Shaping an antibody against a Planomonospora sigma24 family protein

A lone arginine stands out on this mostly helical site, amid hydrophobic side chains and scattered acidic ones. It belongs to a DNA-directed RNA polymerase specialized sigma24 family protein from Planomonospora, possibly represented here by just one domain. The binder is an antibody Fv, with residues numbered sequentially along each chain.

Target sequence: MTEEDEAAFDEFLAARSTALLRTAILVCGASQHDAEDLGQHALEKVYRHWDRIRHDNPEAYARRVVVNAAISPRSPGTGRGRS

Starting binder: VH: EVKLHQSGAELVNPGASVKISCKAPGYTSTSYLMEWVKQRPGHGLEWIGEIYPGRGVTNYNEKFKDKATFTADTSSNTAYMQLSSLTSDDSAVYYCAKLVFRYWGQGTTVTVSS VL: DIELTQSPSSMYASLGERVTITCKASQDIKNALNWFQQKPGKSPKTLIYHANLLEDGVPSRFSGSGSGQDYSLIISSLEFEDMGIYYCLQDYGTPATFGGGTKLELK

Modelled complex:
């Protein structure tokens, strides 16, 4: 990523990371670990694809990542899927 | 119950600086948000701002942007708030909080001598 | 800034009484509202998050209701241990802001 891309991502992060964490808390009914891990996962995907999604509603993309990850548990009795 | 541990009380002279620490539990990442809050005696609570430690990204309440500076050490799960150019208005209890204000530190009392 | 107007600023209530504390936001905050209890010399303790979700370990006599701009904290039957100051907080907008507090005292 260019220096301009890094700065733009950091502006997005500053503006939207709290709302994304709130979404993660609500969607997975989560302990602190699960909600923060889920939010971090979504932000990493936004960062990885920033050049493509920067101009195409990255907040909606991040929310979709959070929701989709929470719906797909890996094993019974865990909030994070397979361990 | 998650417990955040803050550094101890500070008694300081006007014009000095202080640095407050907030350590998260060892299993908790400090890579996501840490919030900072001020409470003065007889006054309510005020949001100072927040830090995303993984990238060092900060978001300050405009009221505090020239007063507070946030840093973090992700290897020790510790966030820091420095308060500069202290005046009597800065005498307060300062809290850190996580998970959108669901877990709170025990508070750090700062007293600026008159 | 989003203002939270909390009412009443203080009140007296009897053991077993139903207590209602209100918080009005200056705009729709989409249920991004938390309720805290604070006892003298202690840090805030979260009771309710997202307007109506009860924090783990909080007694079921506490509940939250409301939406949009109008929110309430309800204590169905007051206990002695419920004395203290209650605050609402919104985290929908930046900066996050707090209500002015409600001091709850035993009659």
């Amino acid at each position: 990523m260019t220096e301009e891309d890094e700065a733009a991502f950091d502006e997005f992060l500053a503006a939207r990371s709290t709302a994304l964490l709130r979404t993660a808390i609500l969607v997975c009914g989560a302990s602190q670990h699960d909600a923060e891990d889920l939010g971090q996962h979504a932000l990493e995907k936004v960062y990885r694809h920033w050049d493509r999604i920067r101009h195409d509603n990255p907040e909606a993309y991040a929310r979709r990542v959070v929701v989709n990850a929470a719906i797909s548990p890996r094993s019974p009795g865990t909030g994070r899927g397979r361990s | 119950e998650v417990k955040l541990h803050q550094s101890g009380a500070e008694l300081v002279n006007p014009g000095a600086s202080v640095k407050i620490s907030c350590k998260a539990p060892g299993y908790t990442s400090t890579s996501y948000l840490m919030e900072w809050v001020k409470q003065r005696p007889g006054h309510g609570l005020e949001w100072i701002g927040e830090i995303y430690p993984g990238r060092g990204v900060t978001n300050y309440n405009e009221k505090f942007k020239d007063k507070a500076t946030f840093t973090a050490d992700t290897s020790s799960n510790t966030a820091y708030m420095q308060l500069s150019s202290l005046t009597s208005d800065d005498s307060a209890v300062y809290y850190c909080a996580k998970l959108v204000f669901r877990y709170w530190g025990q508070g750090t009392t700062v007293t600026v001598s008159s | 800034d989003i203002e939270l107007t909390q009412s009443p600023s203080s009140m007296y209530a009897s053991l077993g009484e139903r207590v209602t504390i209100t918080c009005k936001a200056s705009q729709d905050i989409k249920n991004a509202l938390n309720w805290f209890q604070q006892k003298p010399g202690k840090s805030p303790k979260t009771l309710i998050y997202h307007a109506n979700l009860l924090e783990d370990g909080v007694p079921s006599r506490f509940s939250g209701s409301g939406s949009g701009q109008d929110y309430s904290l309800i204590i169905s039957s007051l206990e002695f241990e419920d004395m203290g100051i209650y605050y609402c907080l919104q985290d929908y907008g930046t900066p996050a802001t707090f209500g002015g507090g409600t001091k709850l005292e035993l009659k």

All structures and binding effects here are computed, and only experiments could confirm them. Each variant is compared with the parent sequence, meaning the best design up to that point.

1. Is the variant with heavy-chain p.Ser29Phe and p.Arg55Ser a weaker or stronger partner? Ser29 grazes target Glu36, while Arg55 forms salt bridges with target Glu6 and Asp10 and lies against Phe9, Leu13 and Tyr47. Result: Much weaker, the prediction says. No reliable binding arrangement emerges. Serine has neither arginine's charge nor its reach, a plausible cause, though the new phenylalanine may contribute.

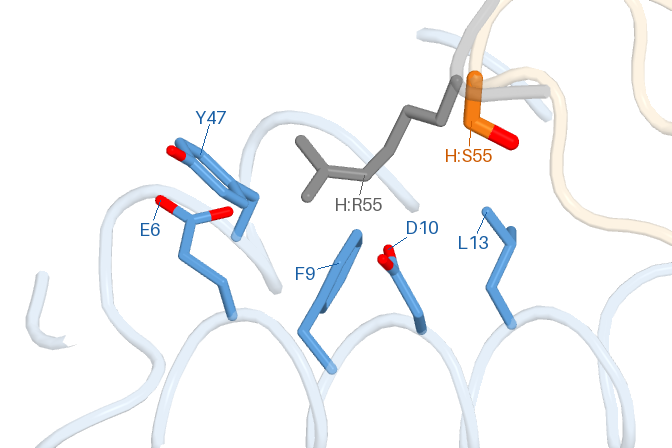
Heavy-chain p.Arg55Ser overlaid on the parent pose near target Glu6, Asp10 and Tyr47, with the old side chain gray, the new one orange and target residues blue. Here and below, any dashes link polar atoms that lie close in one sampled model; some don't hold up in repeat predictions, and the text doesn't count them.

2. Is affinity likely to rise or fall with heavy-chain p.Leu33Gly plus light-chain p.Gly93Ser and p.Thr94Ile? Leu33 rests on target Ser17 and Thr18; neither light-chain residue makes lasting contact. Result: It is predicted to fall sharply. The model cannot place this variant with confidence. Glycine may leave a gap against the target helix, but the three edits cannot be separated.

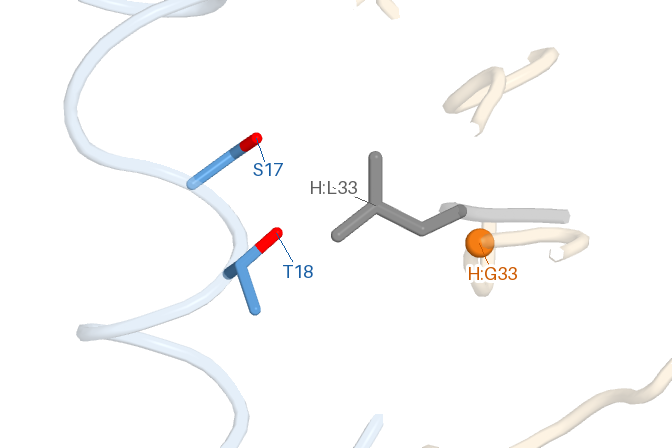
Heavy-chain p.Leu33Gly on the parent pose, beside target Ser17 and Thr18.

3. Is heavy-chain p.Lys98Gln worth making? Lys98, in CDR-H3, forms a salt bridge with target Glu36. Result: Probably not; a steep drop in binding is predicted. The docking becomes uncertain after this single edit. Glutamine is polar but neutral, which suggests that the positive charge facing Glu36 matters.

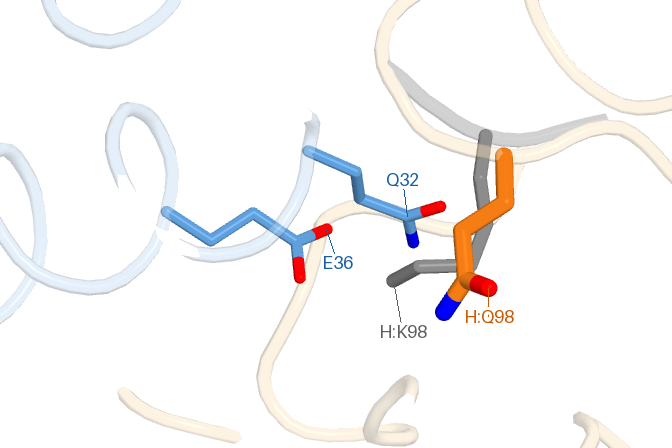
Heavy-chain p.Lys98Gln on the parent pose, near target Gln32 and Glu36.

4. Would you expect heavy-chain p.Tyr32Phe with light-chain p.Asp91Gly to help engagement? Tyr32 hydrogen-bonds to the target Ser17 backbone and nestles among Leu21, Glu36, Gly39, Gln40 and Leu43. Asp91 holds target Arg22 through a salt bridge and a backbone hydrogen bond. Result: No, it is expected to hinder engagement badly. No dependable pose is found. Losing the tyrosine hydroxyl, the aspartate side chain or both could be responsible.

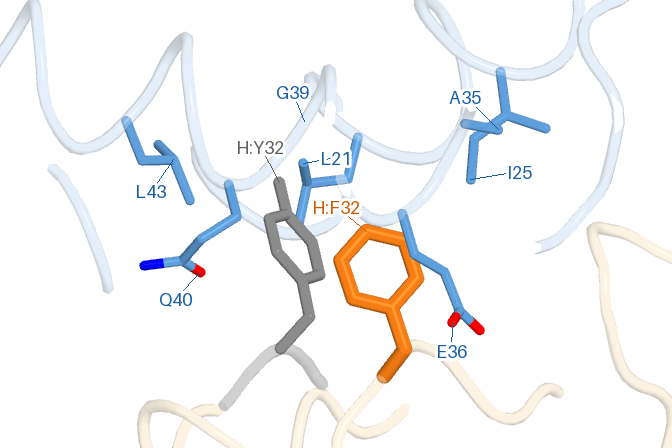
Heavy-chain p.Tyr32Phe among target Leu21, Glu36, Gln40 and Leu43.

5. Do heavy-chain p.Phe101Leu and light-chain p.Ala32Val and p.Leu53Asn leave the target more firmly bound? Phe101 has no stable target contact, Ala32 touches target Arg22, and Leu53 brushes Leu26. Result: No, far less firmly, by prediction. The variant's placement is unresolved, and these modest contacts do not explain so large a loss.

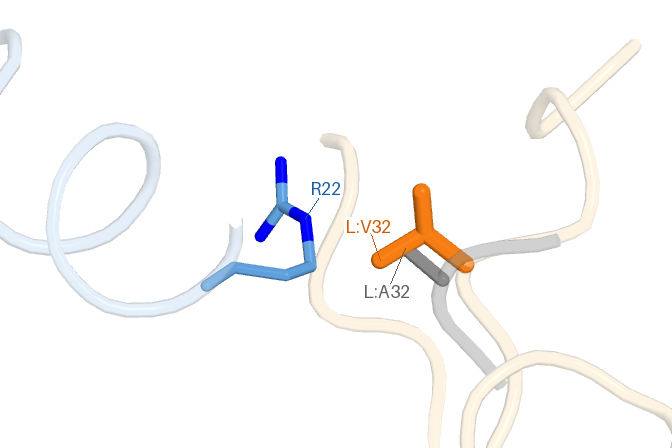
Light-chain p.Ala32Val on the parent pose, next to target Arg22.

6. Does heavy-chain p.Gly54Trp raise binding? Gly54, in CDR-H2, makes no consistent contact with the target. Result: It does, in the prediction. Trp54 settles against target Phe9, Gln40, Leu43, Glu44 and Tyr47. Heavy-chain Arg55 gains a hydrogen bond to Tyr47, while heavy-chain Glu50 loses one to target Thr18. The broad indole ring probably covers a partly hydrophobic surface that glycine leaves open. This variant becomes the parent sequence.

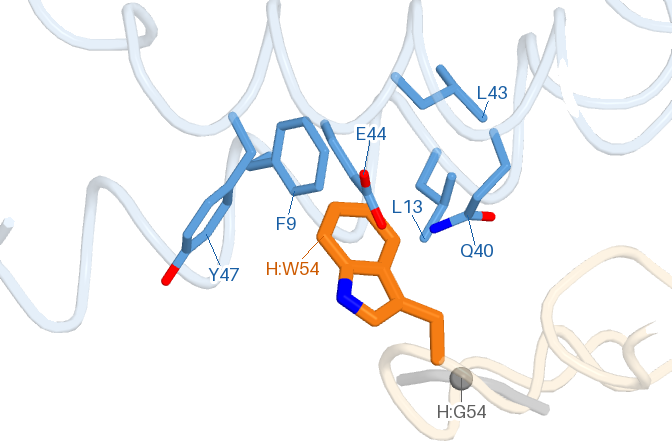
Heavy-chain p.Gly54Trp with target Phe9, Gln40, Leu43, Glu44 and Tyr47.

7. Do heavy-chain p.Arg102Glu and light-chain p.Asp56Ser and p.Asp91Ser make a weaker or stronger partner? Arg102 skims target Ile25 and Ala30, Asp56 skims Ala30, and Asp91 pairs with Arg22. Result: Far weaker, the modelling suggests. No trustworthy complex forms. Removing the Arg22 salt bridge is one candidate cause, and reversing the charge at heavy-chain 102 is another.

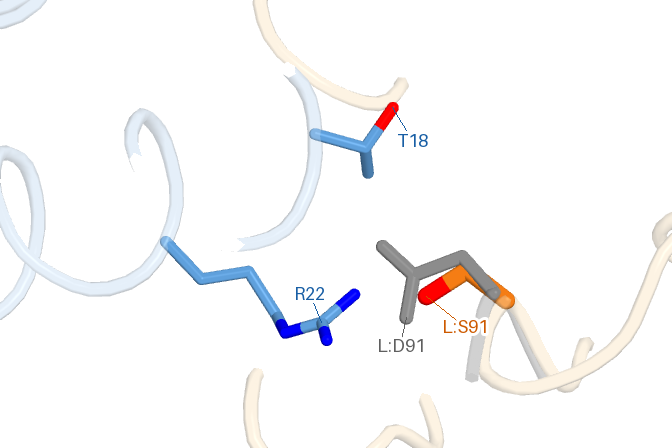
Light-chain p.Asp91Ser on the parent pose, near target Thr18 and Arg22.

8. Is light-chain p.Asp91Trp likely to gain or lose affinity? Asp91 supplies a salt bridge and a backbone hydrogen bond to target Arg22. Result: A loss is predicted. Trp91 leans on target Thr18 and Arg22 but makes neither bond, and light-chain Ala32 loses touch with Arg22. Bulk seems a poor substitute for polar contact with this arginine.

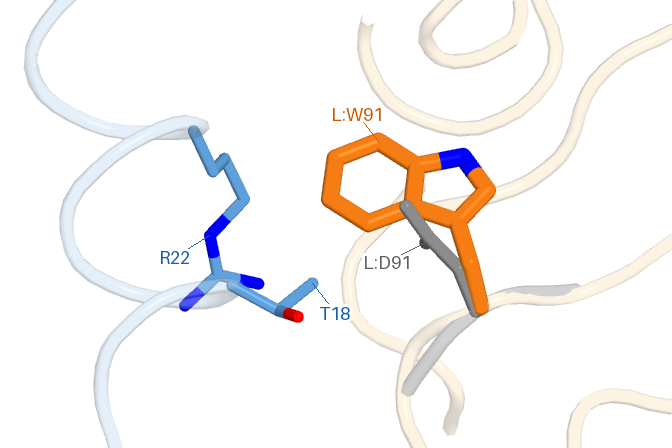
Light-chain p.Asp91Trp beside target Thr18 and Arg22.

9. Are heavy-chain p.Arg102Leu and light-chain p.Asp91His worth making? Arg102 lies at the fringe of target Ile25 and Ala30, and Asp91 is paired with Arg22. Result: Probably, yes; a gain in binding is predicted. His91 keeps the backbone hydrogen bond to Arg22, adds another hydrogen bond and rests against it. Leu102 finds no lasting contact, although heavy-chain Val100 picks up target Ile25. A salt bridge from position 91 is apparently dispensable, but neither edit can claim the gain alone. Both enter the parent sequence.

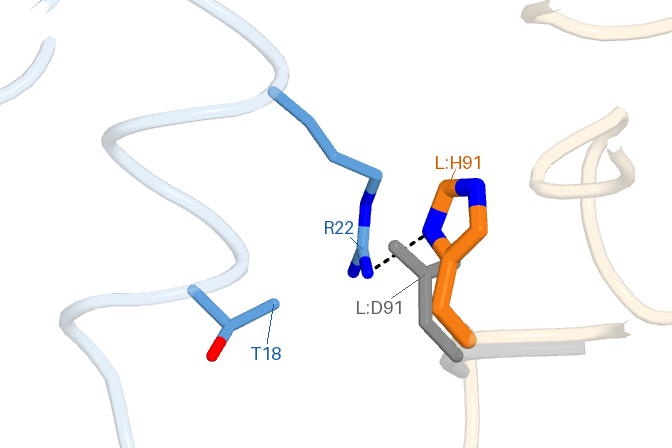
Light-chain p.Asp91His beside target Thr18 and Arg22.

10. Would heavy-chain p.Arg55Lys with light-chain p.His91Ile help engagement? Arg55 bridges target Glu6 and Asp10, touches Phe9 and Leu13, and hydrogen-bonds to Tyr47. His91 hydrogen-bonds to target Arg22. Result: No, engagement is predicted to suffer. Lys55 keeps both salt bridges but loses Tyr47, and Ile91 touches Arg22 without hydrogen bonding. The bond from heavy-chain Glu50 to target Thr18 returns, but apparently cannot offset the losses at the two edited sites.

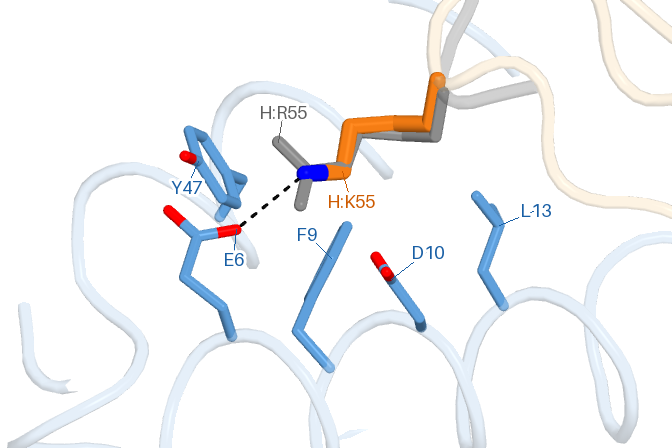
Heavy-chain p.Arg55Lys with target Glu6, Phe9, Asp10, Leu13 and Tyr47.

11. Do heavy-chain p.Tyr52Asn and p.Val57Asp bind the target more firmly than the parent sequence does? Tyr52 covers target Leu13, Ser17 and Leu43 and hydrogen-bonds to Gln40. Val57 sits against target Asp10, Leu13 and Ala14. Result: No, much less firmly, as modelled. The binding mode is left undefined. Both edits strip nonpolar cover from Leu13, and the new aspartate may also repel Asp10.

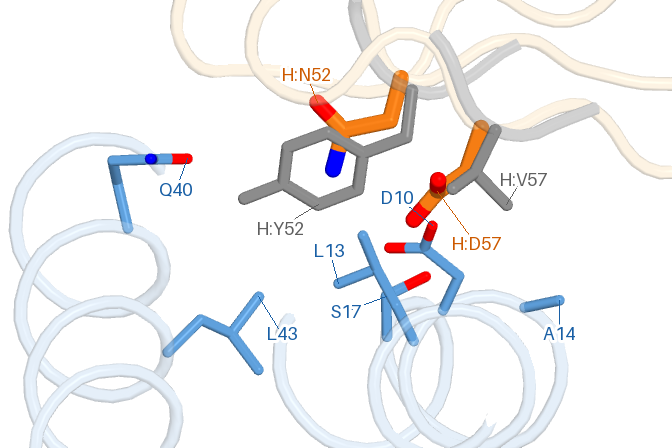
Heavy-chain p.Tyr52Asn and p.Val57Asp on the parent pose, near target Asp10, Leu13, Gln40 and Leu43.

12. Does heavy-chain p.Arg55Phe raise binding? Arg55 links target Glu6, Asp10 and Tyr47 while lying along Phe9 and Leu13. Result: It doesn't; predicted binding falls a long way. Phe55 contacts target Phe9, Leu13, Leu43 and Glu44, but the salt bridges and the Tyr47 bond vanish. Heavy-chain Tyr32 also lets go of target Ser17 and Leu21, though heavy-chain Leu33 now reaches Leu21. Hydrophobic contact seemingly cannot replace the charge pairing.

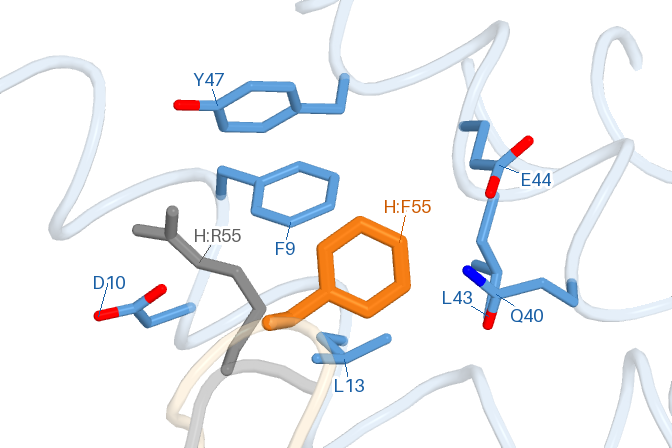
Heavy-chain p.Arg55Phe with target Phe9, Asp10, Leu13, Leu43 and Glu44.

13. Do heavy-chain p.Val100Phe and p.Tyr103Gly with light-chain p.Asp56Tyr make a weaker or stronger partner? Val100 fits against target Thr18, Leu21, Arg22 and Ile25, Tyr103 hydrogen-bonds to Gln32, and Asp56 just reaches Ala30. Result: Much weaker, by this estimate. The model settles on no convincing pose. Phenylalanine may crowd valine's niche, and glycine cannot supply tyrosine's side-chain contacts, but their shares are unknown.

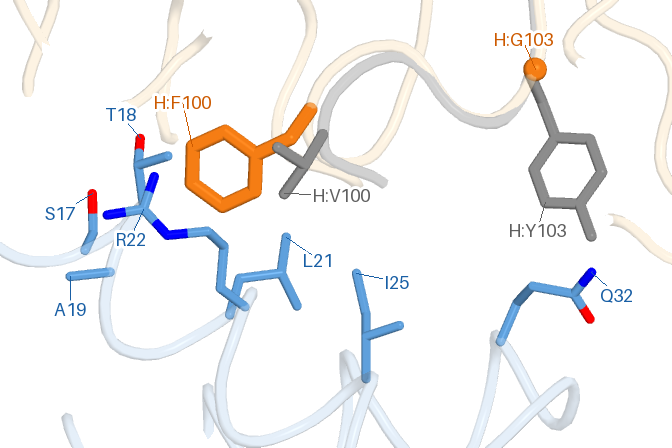
Heavy-chain p.Val100Phe and p.Tyr103Gly on the parent pose, near target Thr18, Leu21, Arg22, Ile25 and Gln32.

14. Are heavy-chain p.Leu33Gln and light-chain p.Leu53Trp likely to gain or lose affinity? Leu33 meets target Ser17 and Thr18, while Leu53 has only glancing contact with Leu26. Result: A large loss is expected. The complex cannot be modelled reliably. Together with variant 2, this hints that heavy-chain 33 prefers a nonpolar side chain, though other edits cloud both comparisons.

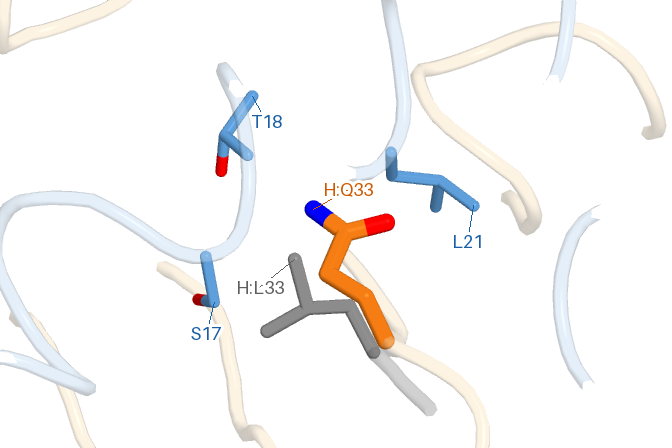
Heavy-chain p.Leu33Gln on the parent pose, near target Ser17, Thr18 and Leu21.

15. Is heavy-chain p.Trp54Gly worth making? Trp54 spans target Phe9, Gln40, Leu43, Glu44 and Tyr47, and the edit restores the starting residue. Result: Probably not; binding is predicted to drop heavily. The pose becomes doubtful. This agrees with variant 6 and supports the idea that the ring anchors CDR-H2.

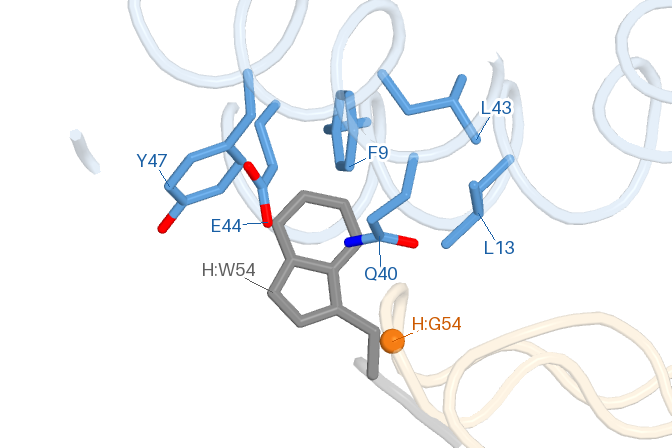
Heavy-chain p.Trp54Gly on the parent pose, facing target Phe9, Leu43, Glu44 and Tyr47.

16. Would you expect heavy-chain p.Arg55Tyr to help engagement? Arg55 pairs with target Glu6 and Asp10 and contacts Phe9, Leu13 and Tyr47. Result: No, it is predicted to hinder engagement severely. No clear docking arrangement appears. Tyrosine can hydrogen-bond but, like serine and phenylalanine, offers the acidic pair no positive charge, which may explain the loss.

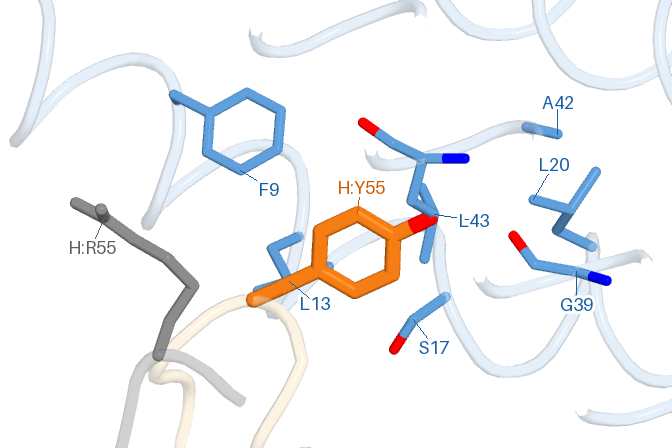
Heavy-chain p.Arg55Tyr on the parent pose, with target Phe9, Leu13, Ser17 and Leu43.

17. Do heavy-chain p.Asn59Leu and light-chain p.Ala32Asp and p.Glu55His leave the target more firmly bound? Asn59 hydrogen-bonds to the target Ala14 backbone, Ala32 touches Arg22, and Glu55 grazes Gln32. Result: Yes, more firmly, according to the prediction. Light-chain Asp32 forms a salt bridge with Arg22, and His55 hydrogen-bonds to target Gln32, while Leu59 only brushes Ala14. The new polar contacts plausibly outweigh the lost bond, though no edit is tested alone. All three join the parent sequence.

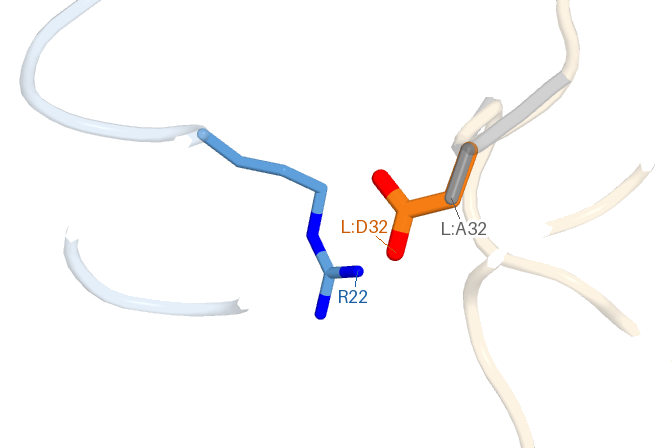
Light-chain p.Ala32Asp beside target Arg22.

18. Do heavy-chain p.Ser31Asp and p.Val100Phe with light-chain p.Tyr49Lys raise binding? Ser31 makes no regular contact, Val100 meets target Thr18, Leu21, Arg22 and Ile25, and Tyr49 rests on Ile25 and hydrogen-bonds to Gln32. Result: They don't; computed binding is far lower. Phe100 retains only Thr18 and Leu21, Lys49 switches to Ala30 and bonds to its backbone, and Asp31 skims Gln40. Heavy-chain Tyr32 and Leu33 lose their close fit against target Ser17, and Leu33 also leaves Thr18. Uncovering Ile25 and loosening the neighboring contacts may both be costly.

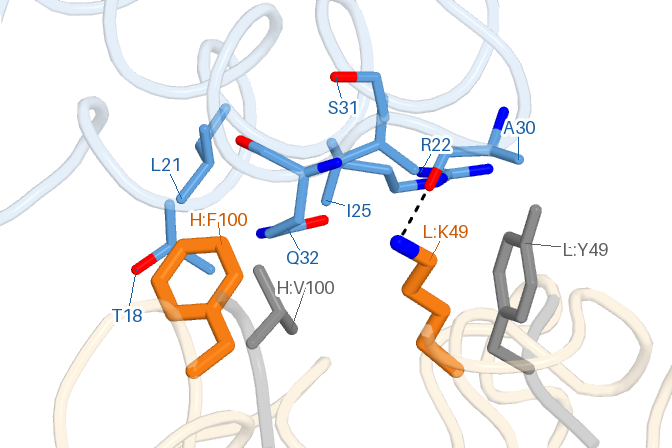
Heavy-chain p.Val100Phe and light-chain p.Tyr49Lys near target Thr18, Leu21, Arg22, Ile25, Ala30 and Gln32.

The best design overall is variant 17. It carries heavy-chain p.Gly54Trp, p.Asn59Leu and p.Arg102Leu, with light-chain p.Ala32Asp, p.Glu55His and p.Asp91His. It is predicted to bind far better than the starting design, and its interface is modelled with confidence.

Final binder: VH: EVKLHQSGAELVNPGASVKISCKAPGYTSTSYLMEWVKQRPGHGLEWIGEIYPWRGVTLYNEKFKDKATFTADTSSNTAYMQLSSLTSDDSAVYYCAKLVFLYWGQGTTVTVSS VL: DIELTQSPSSMYASLGERVTITCKASQDIKNDLNWFQQKPGKSPKTLIYHANLLHDGVPSRFSGSGSGQDYSLIISSLEFEDMGIYYCLQHYGTPATFGGGTKLELK

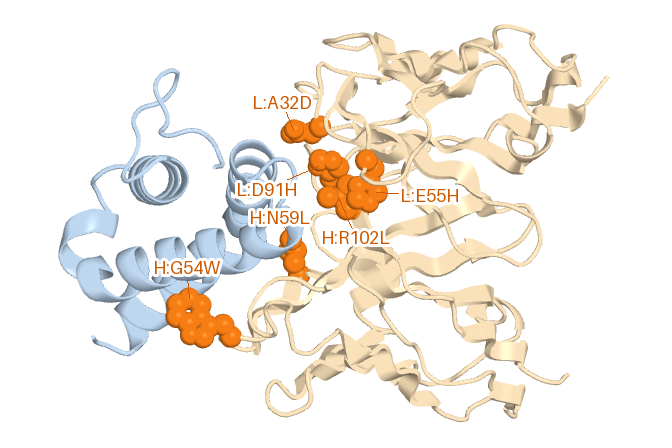
The whole final complex, with the target pale blue, the binder pale orange and side chains that differ from the start as orange spheres.

What does this target want from a binder? Single edits give the clearest evidence. The predictions favor a large aromatic at heavy-chain 54 over target Phe9, Leu43 and Tyr47, arginine at heavy-chain 55 facing target Glu6 and Asp10, and lysine at heavy-chain 98 facing target Glu36.

Combined edits support the rest more loosely. Target Arg22 appears to want polar partners, here light-chain Asp32 and His91. Target Gln32 takes hydrogen bonds from heavy-chain Tyr103 and light-chain Tyr49 and His55. The predictions also favor keeping heavy-chain Tyr32 and Tyr52, which combine ring contact with hydrogen bonding, and nonpolar heavy-chain Leu33, Val57 and Val100 along the stretch from target Leu13 to Ile25.

They disfavor neutral residues at heavy-chain 55 and 98, glycine at heavy-chain 54 and tryptophan at light-chain 91. Less certainly, they also argue against phenylalanine at heavy-chain 100 and an acid at heavy-chain 57, beside target Asp10.